# Mutating a nanobody against a glutaredoxin family protein

A binder at this site faces two kinds of chemistry: an extended, largely polar stretch of chain that offers backbone hydrogen bonds, and a nearby patch of aromatic side chains. The target is a glutaredoxin family protein from Propionibacteriaceae, and the binder is a nanobody. All structures and effects on binding here are computational judgments from a prediction model, not measurements.

Target sequence: MWRRHRHDTTAPRSGESRPLDPPVEGRVVVVTRQGCHLCDEAIELVAQMREDHRDLVPEPTIVDVDTDEDLRSRWGDHVPVTFVDGTLIAYWTLDADTFMSALCDGPTLPAVLP

Starting nanobody: QLQLVESGGGLVQAGGSMRLSCAASGSSYNGYAGWHRQAPGKQRELVAAIEDGRTYYDDSVKGRFTISRDNTKNTVYLQMNSLKVEDTAVYYCARPKLEGSVLTTYWGQGTQVTVSS

Folding the sequences together gives this model.
């Protein structure tokens, strides 16, 4: 059964609420997009932390946001999105202290002001 | 509720400069703000972001664009210098708001920036 899909290139809509659950299981999950410079920086940061702390940093699970329309709609404007132990810890930018603290001391949601 | 209004777009020659503004109303505007752009036929991309005192820039705009915030005016700016034809796009400001287990993002209406050669 075929369904025709509309392109989702329209202007963004304010006020859309999105659940924060990761798209896949994994201790470290990074949702990314090909050709995204911020995403490359996040992947490189995780790789560097793994090199520096092999016993502490597991192999990350990298998810391409464009492989699924629902995933693109949910996360496409916020890539890279980083999850540790099922908790979103960062989006757009990732820094080493946030990442290592999440692994060692437990993840916390990012500081987003009300 | 939070509302965002962009202004400052238009037509500019390559090498020129332009400043975009994003004024917020309806509630306090502190925390994350970002500027995204969408060129014809391309996906929307984040070009600059600010969180408190930290800033981020996509590599394609580093050294040319500067994001800033004036909390007294509840406004975020994007100063764009040394503009290139490749910067032609609709520019949107965005403010994600994380509340419990939910992310809600507020967007402006978009402002067109056209860079002519």
């Amino acid at each position: 059964m075929w369904r025709r899909h509309r392109h989702d290139t329209t202007a963004p809509r304010s006020g859309e609420s999105r659940p924060l659950d990761p798209p896949v299981e994994g201790r470290v999950v990074v949702v990314t997009r090909q050709g995204c410079h911020l995403c490359d920086e996040a992947i490189e940061l995780v790789a560097q932390m793994r090199e520096d702390h092999r016993d502490l940093v597991p192999e990350p699970t990298i998810v391409d946001v464009d492989t699924d329309e629902d995933l693109r709609s949910r996360w496409g404007d916020h890539v890279p999105v980083t999850f540790v132990d099922g908790t979103l810890i960062a989006y757009w930018t990732l820094d080493a202290d946030t990442f290592m603290s999440a692994l060692c001391d437990g993840p916390t949601l990012p500081a987003v002001l009300p | 509720q939070l509302q965002l209004v962009e202004s400052g777009g238009g037509l500019v020659q390559a090498g020129g400069s332009m400043r975009l503004s994003c004024a917020a109303s309806g509630s306090s505007y502190n925390g994350y703000a970002g500027w995204h752009r969408q060129a014809p036929g391309k996906q929307r991309e984040l070009v600059a972001a600010i969180e408190d005192g930290r800033t981020y820039y996509d590599d394609s705009v580093k050294g040319r664009f500067t994001i800033s915030r004036d909390n007294t005016k509840n406004t975020v700016y994007l100063q764009m210098n040394s503009l290139k034809v490749e910067d032609t796009a609709v520019y949107y400001c965005a403010r994600p708001k994380l509340e419990g287990s939910v992310l809600t993002t507020y967007w402006g209406q978009g402002t067109q920036v056209t860079v002519s050669s």

Numbering runs sequentially along each chain, without an antibody scheme. At the start, the binder's CDR3 loop lies along the target's extended stretch, where binder Ser101, Leu103 and Thr105 pair backbone to backbone with target Leu20, Arg18 and Gly15, respectively. At the aromatic patch, binder Tyr32 rests against target Tyr91, and binder Ala49 against target Trp92.

Each design adds a binder mutation to the incumbent, the best design so far, and is compared with it.

## Design 1: p.Lys97Phe

Replacing Lys97 in CDR3 with phenylalanine is computed to be unfavorable. The lysine has no lasting contact with the target, yet with phenylalanine the binder cannot be placed confidently. Contacts do not explain this, though the loop may prefer a flexible, charged residue here. Lys97 stays.

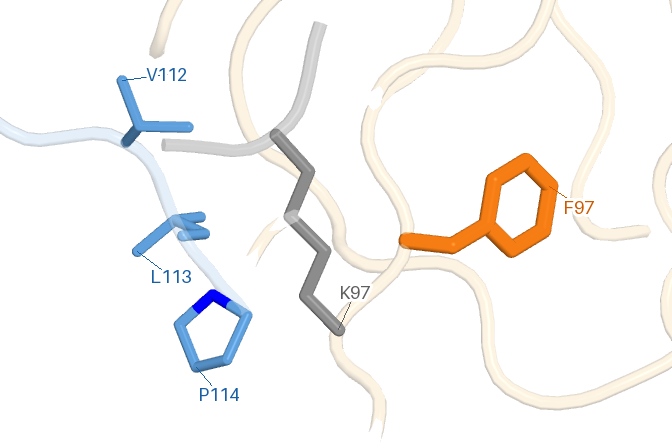
The p.Lys97Phe variant is laid onto the incumbent's pose, with the old side chain gray, the new one orange, and target Val112, Leu113 and Pro114 blue. These views use one predicted model apiece and draw its polar contacts as dashes; some don't hold up in repeat predictions, and the text doesn't count them.

## Design 2: p.Lys97Arg

With arginine at the same position, predicted binding is essentially unchanged. Both side chains are long and positively charged, and neither engages the target steadily. The incumbent is retained.

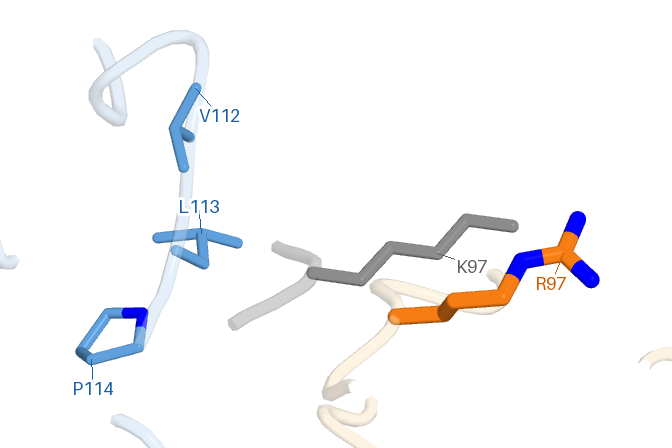
The p.Lys97Arg mutation is shown with target Val112, Leu113 and Pro114.

## Design 3: p.Arg54Phe

Putting phenylalanine in place of Arg54 in CDR2 reduces predicted binding. The arginine has no consistent target partner in the incumbent, and the mutant has no reliable pose. A charged group gives way to a hydrophobic ring, but no specific lost contact accounts for the result. Arg54 is kept.

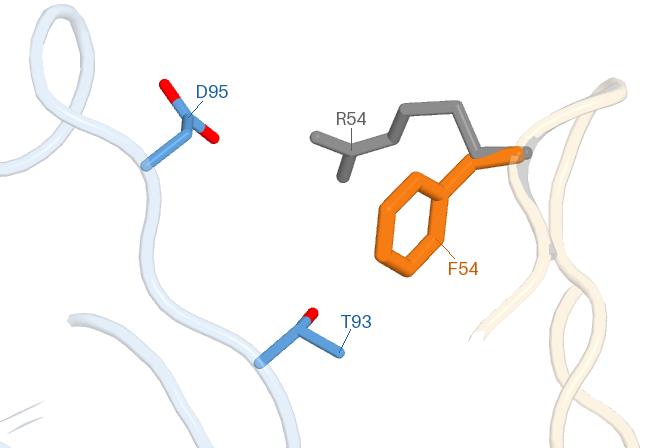
The p.Arg54Phe variant is overlaid on the incumbent's pose beside target Thr93 and Asp95.

## Design 4: p.Thr105Leu

Changing Thr105 in CDR3 to leucine is computed to be unfavorable. The threonine's backbone hydrogen-bonds to that of target Gly15, whereas the leucine variant's placement is uncertain. Leucine offers the same backbone groups, so its greater bulk or missing hydroxyl is the likelier cause. The mutation is dropped.

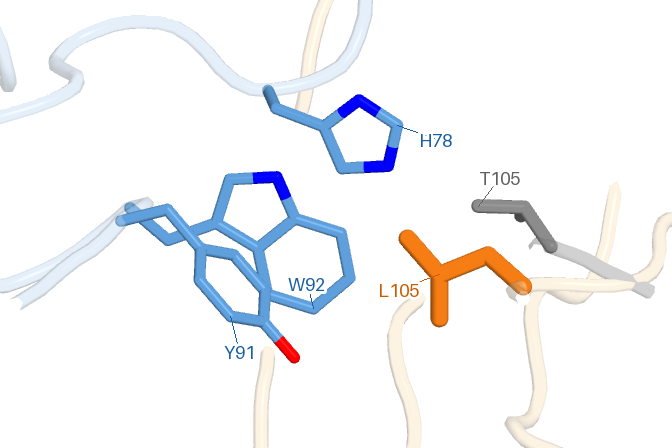
The p.Thr105Leu variant is superimposed on the incumbent's pose, with target His78, Tyr91 and Trp92.

## Design 5: p.Leu103Ser

When serine replaces Leu103 in CDR3, predicted binding is reduced. The leucine pairs its backbone with target Arg18 and lies against target Leu20; with serine, no dependable binding arrangement emerges. A small polar side chain probably cannot supply the hydrophobic contact that supports this pairing. Leu103 remains.

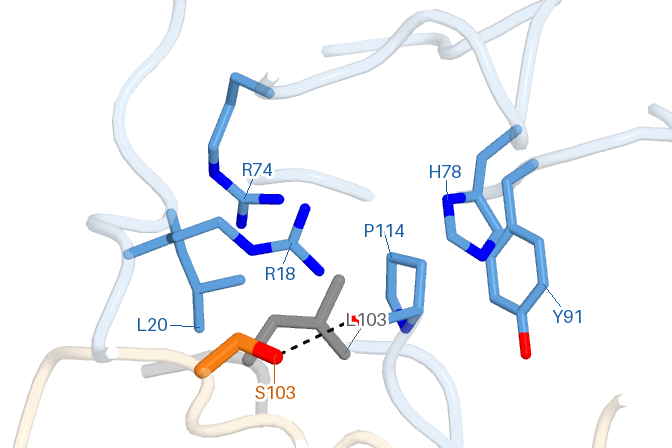
The p.Leu103Ser mutation appears among target residues including Arg18, Leu20, His78 and Tyr91.

## Design 6: p.Tyr106Thr

Exchanging Tyr106 in CDR3 for threonine lowers predicted binding. The tyrosine only grazes target Ser14, yet the mutant cannot be positioned with confidence. So light a contact explains little, and the ring may instead help support the binder's own loop. The incumbent stands.

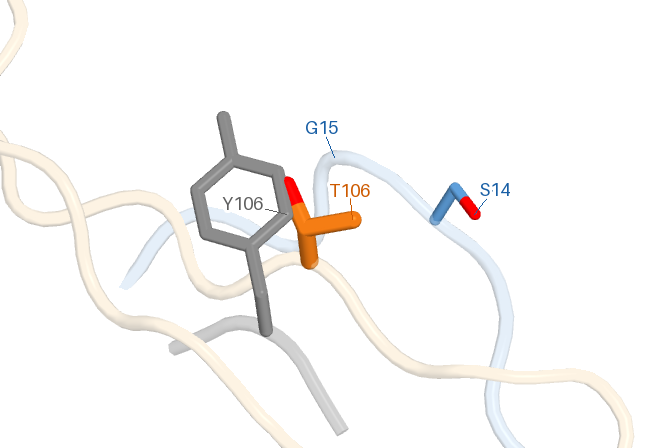
The p.Tyr106Thr mutation is drawn with target Ser14 and Gly15.

## Design 7: p.Tyr32Lys

Substituting lysine for Tyr32 in CDR1 is computed to be favorable. The tyrosine simply rests on target Tyr91, while the lysine lies against both Tyr91 and Trp92 and hydrogen-bonds to the Tyr91 backbone. Lysine plausibly suits this patch because its hydrocarbon stem can cover aromatic surface while its amine reaches a carbonyl.

Elsewhere, binder Asp59 gains a hydrogen bond to target His37, binder Leu103 meets target Tyr91, and binder Tyr106 settles against target Gly15. This design becomes the incumbent, carrying Lys32 forward.

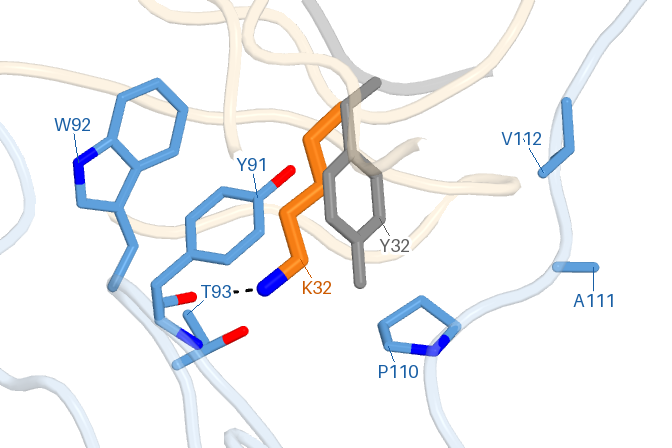
The p.Tyr32Lys mutation is shown with target residues including Tyr91, Trp92 and Thr93.

## Design 8: p.Thr105His

Histidine in place of Thr105 greatly reduces predicted binding. In the new incumbent, this threonine hydrogen-bonds to target His78 as well as pairing with the Gly15 backbone. The histidine variant finds no convincing pose. Although histidine can form hydrogen bonds, its ring probably needs more room and holds its polar atoms in different places. Thr105 stays.

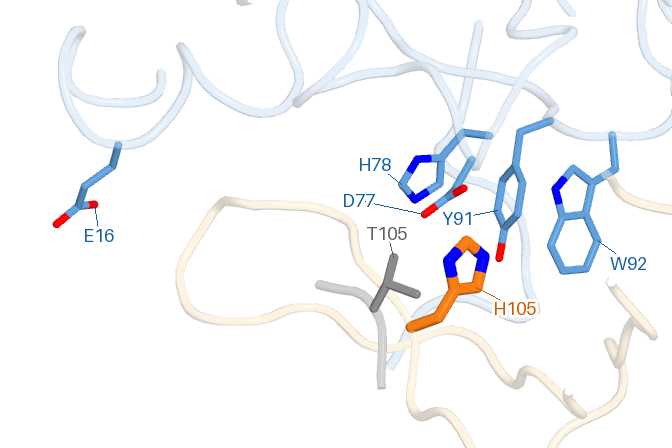
The p.Thr105His mutation is seen with target Glu16, Asp77, His78, Tyr91 and Trp92.

## Design 9: p.Thr104Ser

Trimming Thr104 in CDR3 to serine leaves predicted binding about the same. Serine preserves the hydrogen bond to target Ser17 but gives up threonine's packing against target Gly15. This suggests that the methyl group contributes little here. The incumbent keeps Thr104.

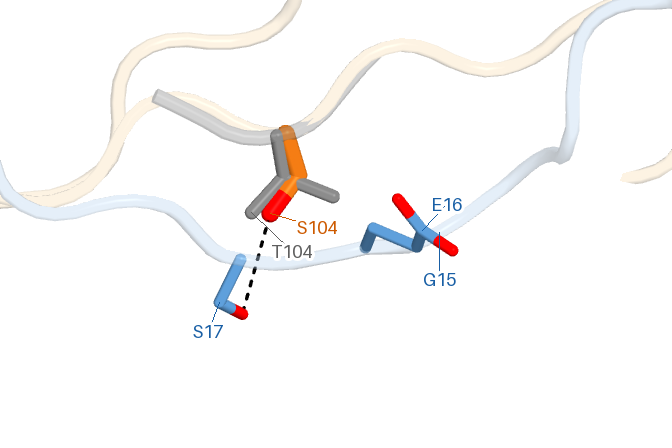
The p.Thr104Ser mutation is drawn beside target Gly15, Glu16 and Ser17.

## Design 10: p.Thr105Trp

Introducing tryptophan at binder position 105 is computed to be strongly unfavorable. Where threonine bonds to target Gly15 and His78, tryptophan leaves the complex without a trustworthy arrangement. Its double ring probably cannot fit while the two backbones stay paired. The mutation is discarded.

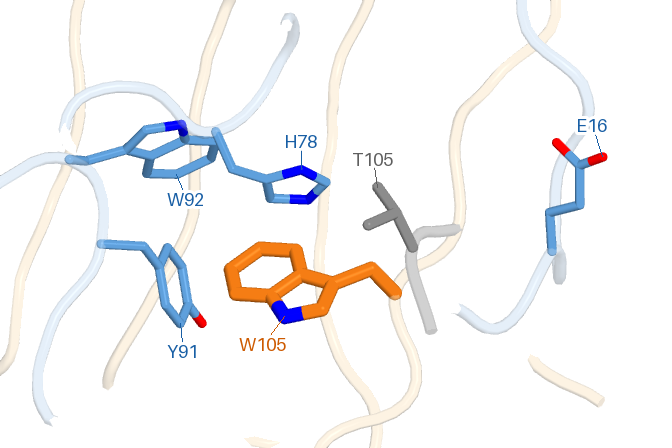
The p.Thr105Trp variant is laid over the incumbent's pose, with target Glu16, His78, Tyr91 and Trp92.

## Design 11: p.Asn30Phe

With phenylalanine replacing Asn30 in CDR1, predicted binding is reduced. The asparagine just brushes target Pro114, and the phenylalanine makes no persistent target contact. The mutation appears to add hydrophobic surface without a partner to bury it against. Asn30 is retained.

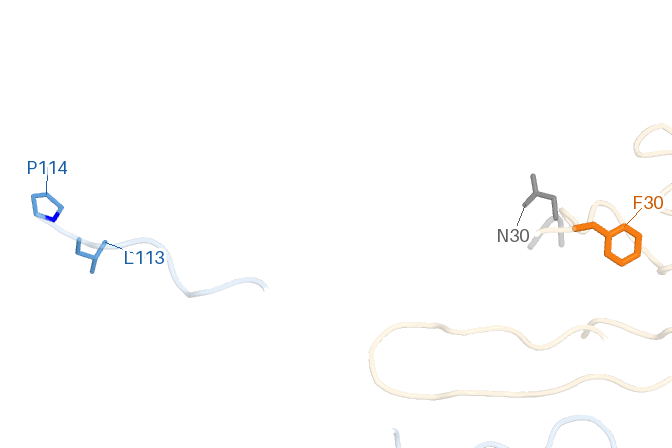
The p.Asn30Phe mutation appears with target Leu113 and Pro114.

## Design 12: p.Tyr56Thr

Changing Tyr56 in CDR2 to threonine greatly improves predicted binding. The tyrosine contacts Leu38 in a target helix, and the smaller threonine keeps that contact while adding target Thr93.

In the binder's framework, Gln38 now hydrogen-bonds to the backbone of target Asp8 and touches target Thr9, while Lys62 forms a salt bridge with target Glu41. These scattered gains suggest that removing the bulky ring lets the whole nanobody seat more closely. The design becomes the incumbent, with Lys32 and Thr56.

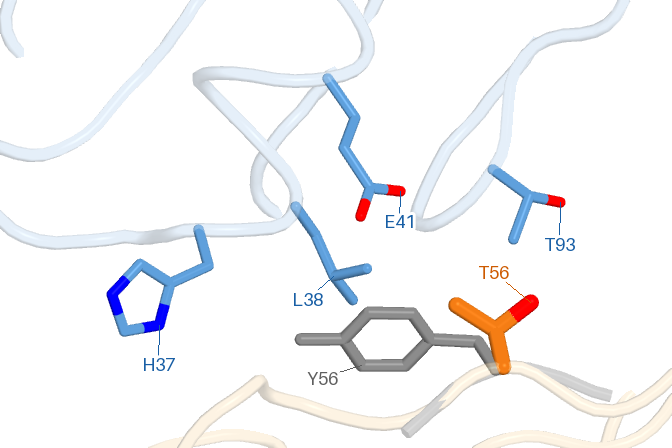
The p.Tyr56Thr mutation is shown with target His37, Leu38, Glu41 and Thr93.

## Design 13: p.Thr105Val

Swapping Thr105 for valine is computed to be strongly unfavorable. The threonine now pairs with the backbones of target Gly15 and Glu16 and hydrogen-bonds to His78. Valine keeps only the Gly15 bond and merely leans on His78. Binder Pro96, Tyr106 and Trp107 also lose their packing against target His78, Gly15 and Ser14, respectively.

Valine has nearly the shape of threonine, with a methyl in place of the hydroxyl. Bulk alone therefore cannot explain the results at this position, and a precisely placed hydroxyl is the likely requirement. Thr105 is kept.

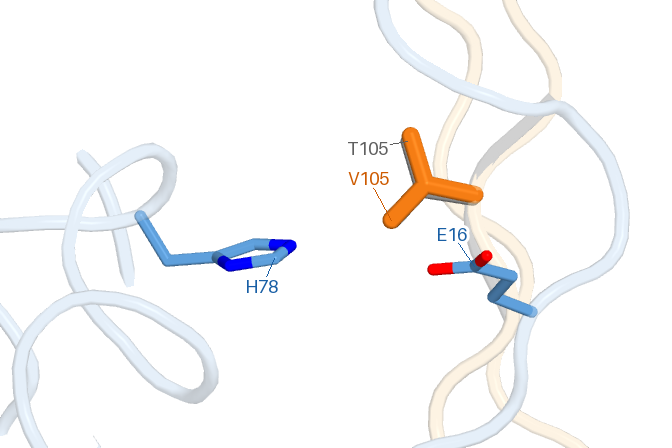
The p.Thr105Val mutation is drawn with target Glu16 and His78.

## Design 14: p.Tyr106His

Histidine at binder position 106 reduces predicted binding. The tyrosine sits against target Gly15, whereas histidine only skims Ser14 and Gly15. Binder Leu98 gains contact with target Tyr91, but binder Gln38, Pro96 and Trp107 lose packing against target Thr9, His78 and Ser14, respectively. Together with the threonine variant, this suggests that the larger tyrosine ring helps hold CDR3 in place. Tyr106 remains.

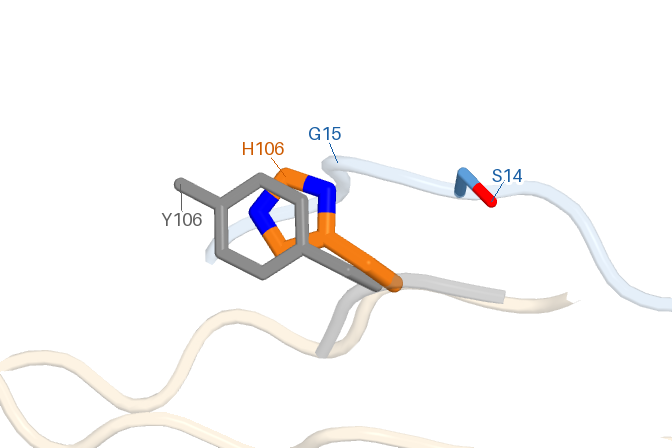
The p.Tyr106His mutation is seen beside target Ser14 and Gly15.

## Design 15: p.Gly34Leu

When leucine replaces Gly34 in CDR1, predicted binding is sharply reduced. The glycine lightly touches target Trp92, and the mutant cannot be placed reliably. Having no side chain, glycine probably leaves room for the target's indole ring, which leucine would crowd. The incumbent is unaltered.

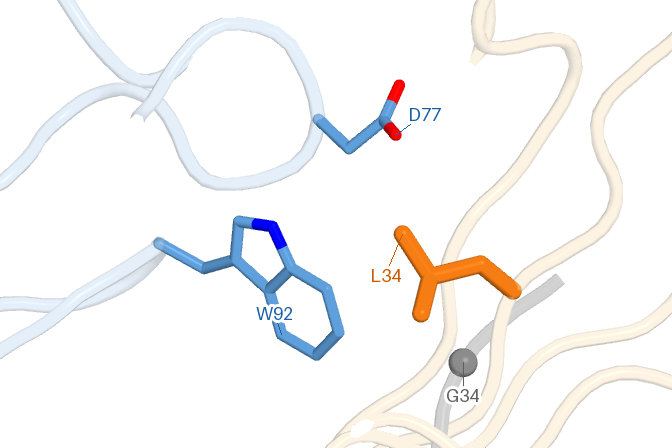
The p.Gly34Leu mutation appears with target Asp77 and Trp92.

## Design 16: p.Lys97Arg

Arginine in place of Lys97, now alongside Lys32 and Thr56, is computed to be favorable. The lysine makes glancing contact with target Val112, and the arginine has no stable target partner. The gains lie further along CDR3: binder Leu103 adds a backbone hydrogen bond and packing with target Arg18, and binder Thr105 also hydrogen-bonds to Arg18.

The effect thus seems indirect, perhaps acting through loop shape. The same mutation is neutral in the starting nanobody, so its value evidently depends on the surrounding sequence. Arg97 is carried forward.

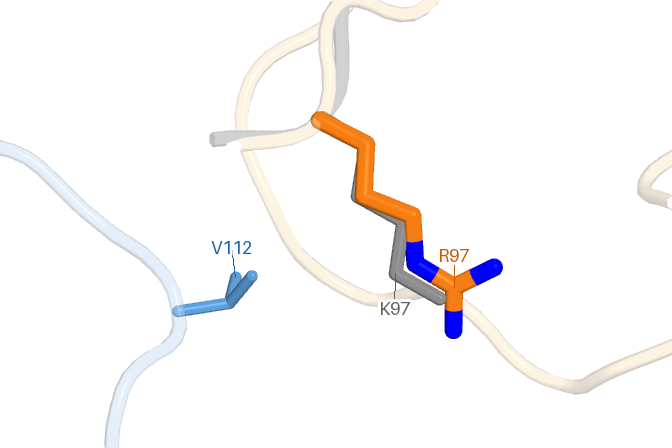
The p.Lys97Arg mutation is shown with target Val112.

## What this target wants from a binder

The best design overall combines p.Tyr32Lys, p.Tyr56Thr and p.Lys97Arg. Its predicted binding is greatly improved over the start, and its interface is modelled with confidence.

Final nanobody: QLQLVESGGGLVQAGGSMRLSCAASGSSYNGKAGWHRQAPGKQRELVAAIEDGRTTYDDSVKGRFTISRDNTKNTVYLQMNSLKVEDTAVYYCARPRLEGSVLTTYWGQGTQVTVSS

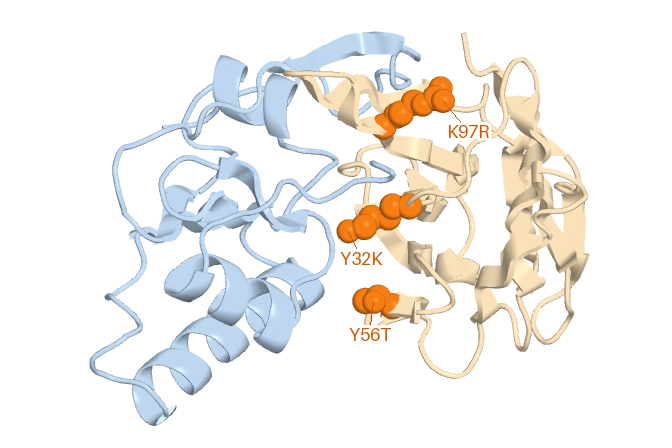
The whole final complex shows the target in pale blue, the binder in pale orange, and the side chains that differ from the start as orange spheres.

Along the target's extended stretch, the predictions favor a CDR3 that pairs backbone to backbone, supported by hydrophobic Leu103, threonine or serine at 104, threonine specifically at 105, and tyrosine at 106. Around target Tyr91 and Trp92, they favor a slender hydrogen-bond donor, lysine, at binder position 32 and the space left by Gly34. Beside target Leu38, compact Thr56 is preferred to tyrosine.

Binder position 97 does best with arginine once Lys32 and Thr56 are present. In the final model, binder Arg44, Arg54 and Lys62 also form salt bridges with target Asp77, Asp95 and Glu41, respectively, although of these only position 54 is varied here.

The predictions argue against phenylalanine at binder positions 30, 54 and 97, bulk at 34, smaller polar residues at 103 and 106, and giving up the threonine at 105, even for a side chain of the same shape.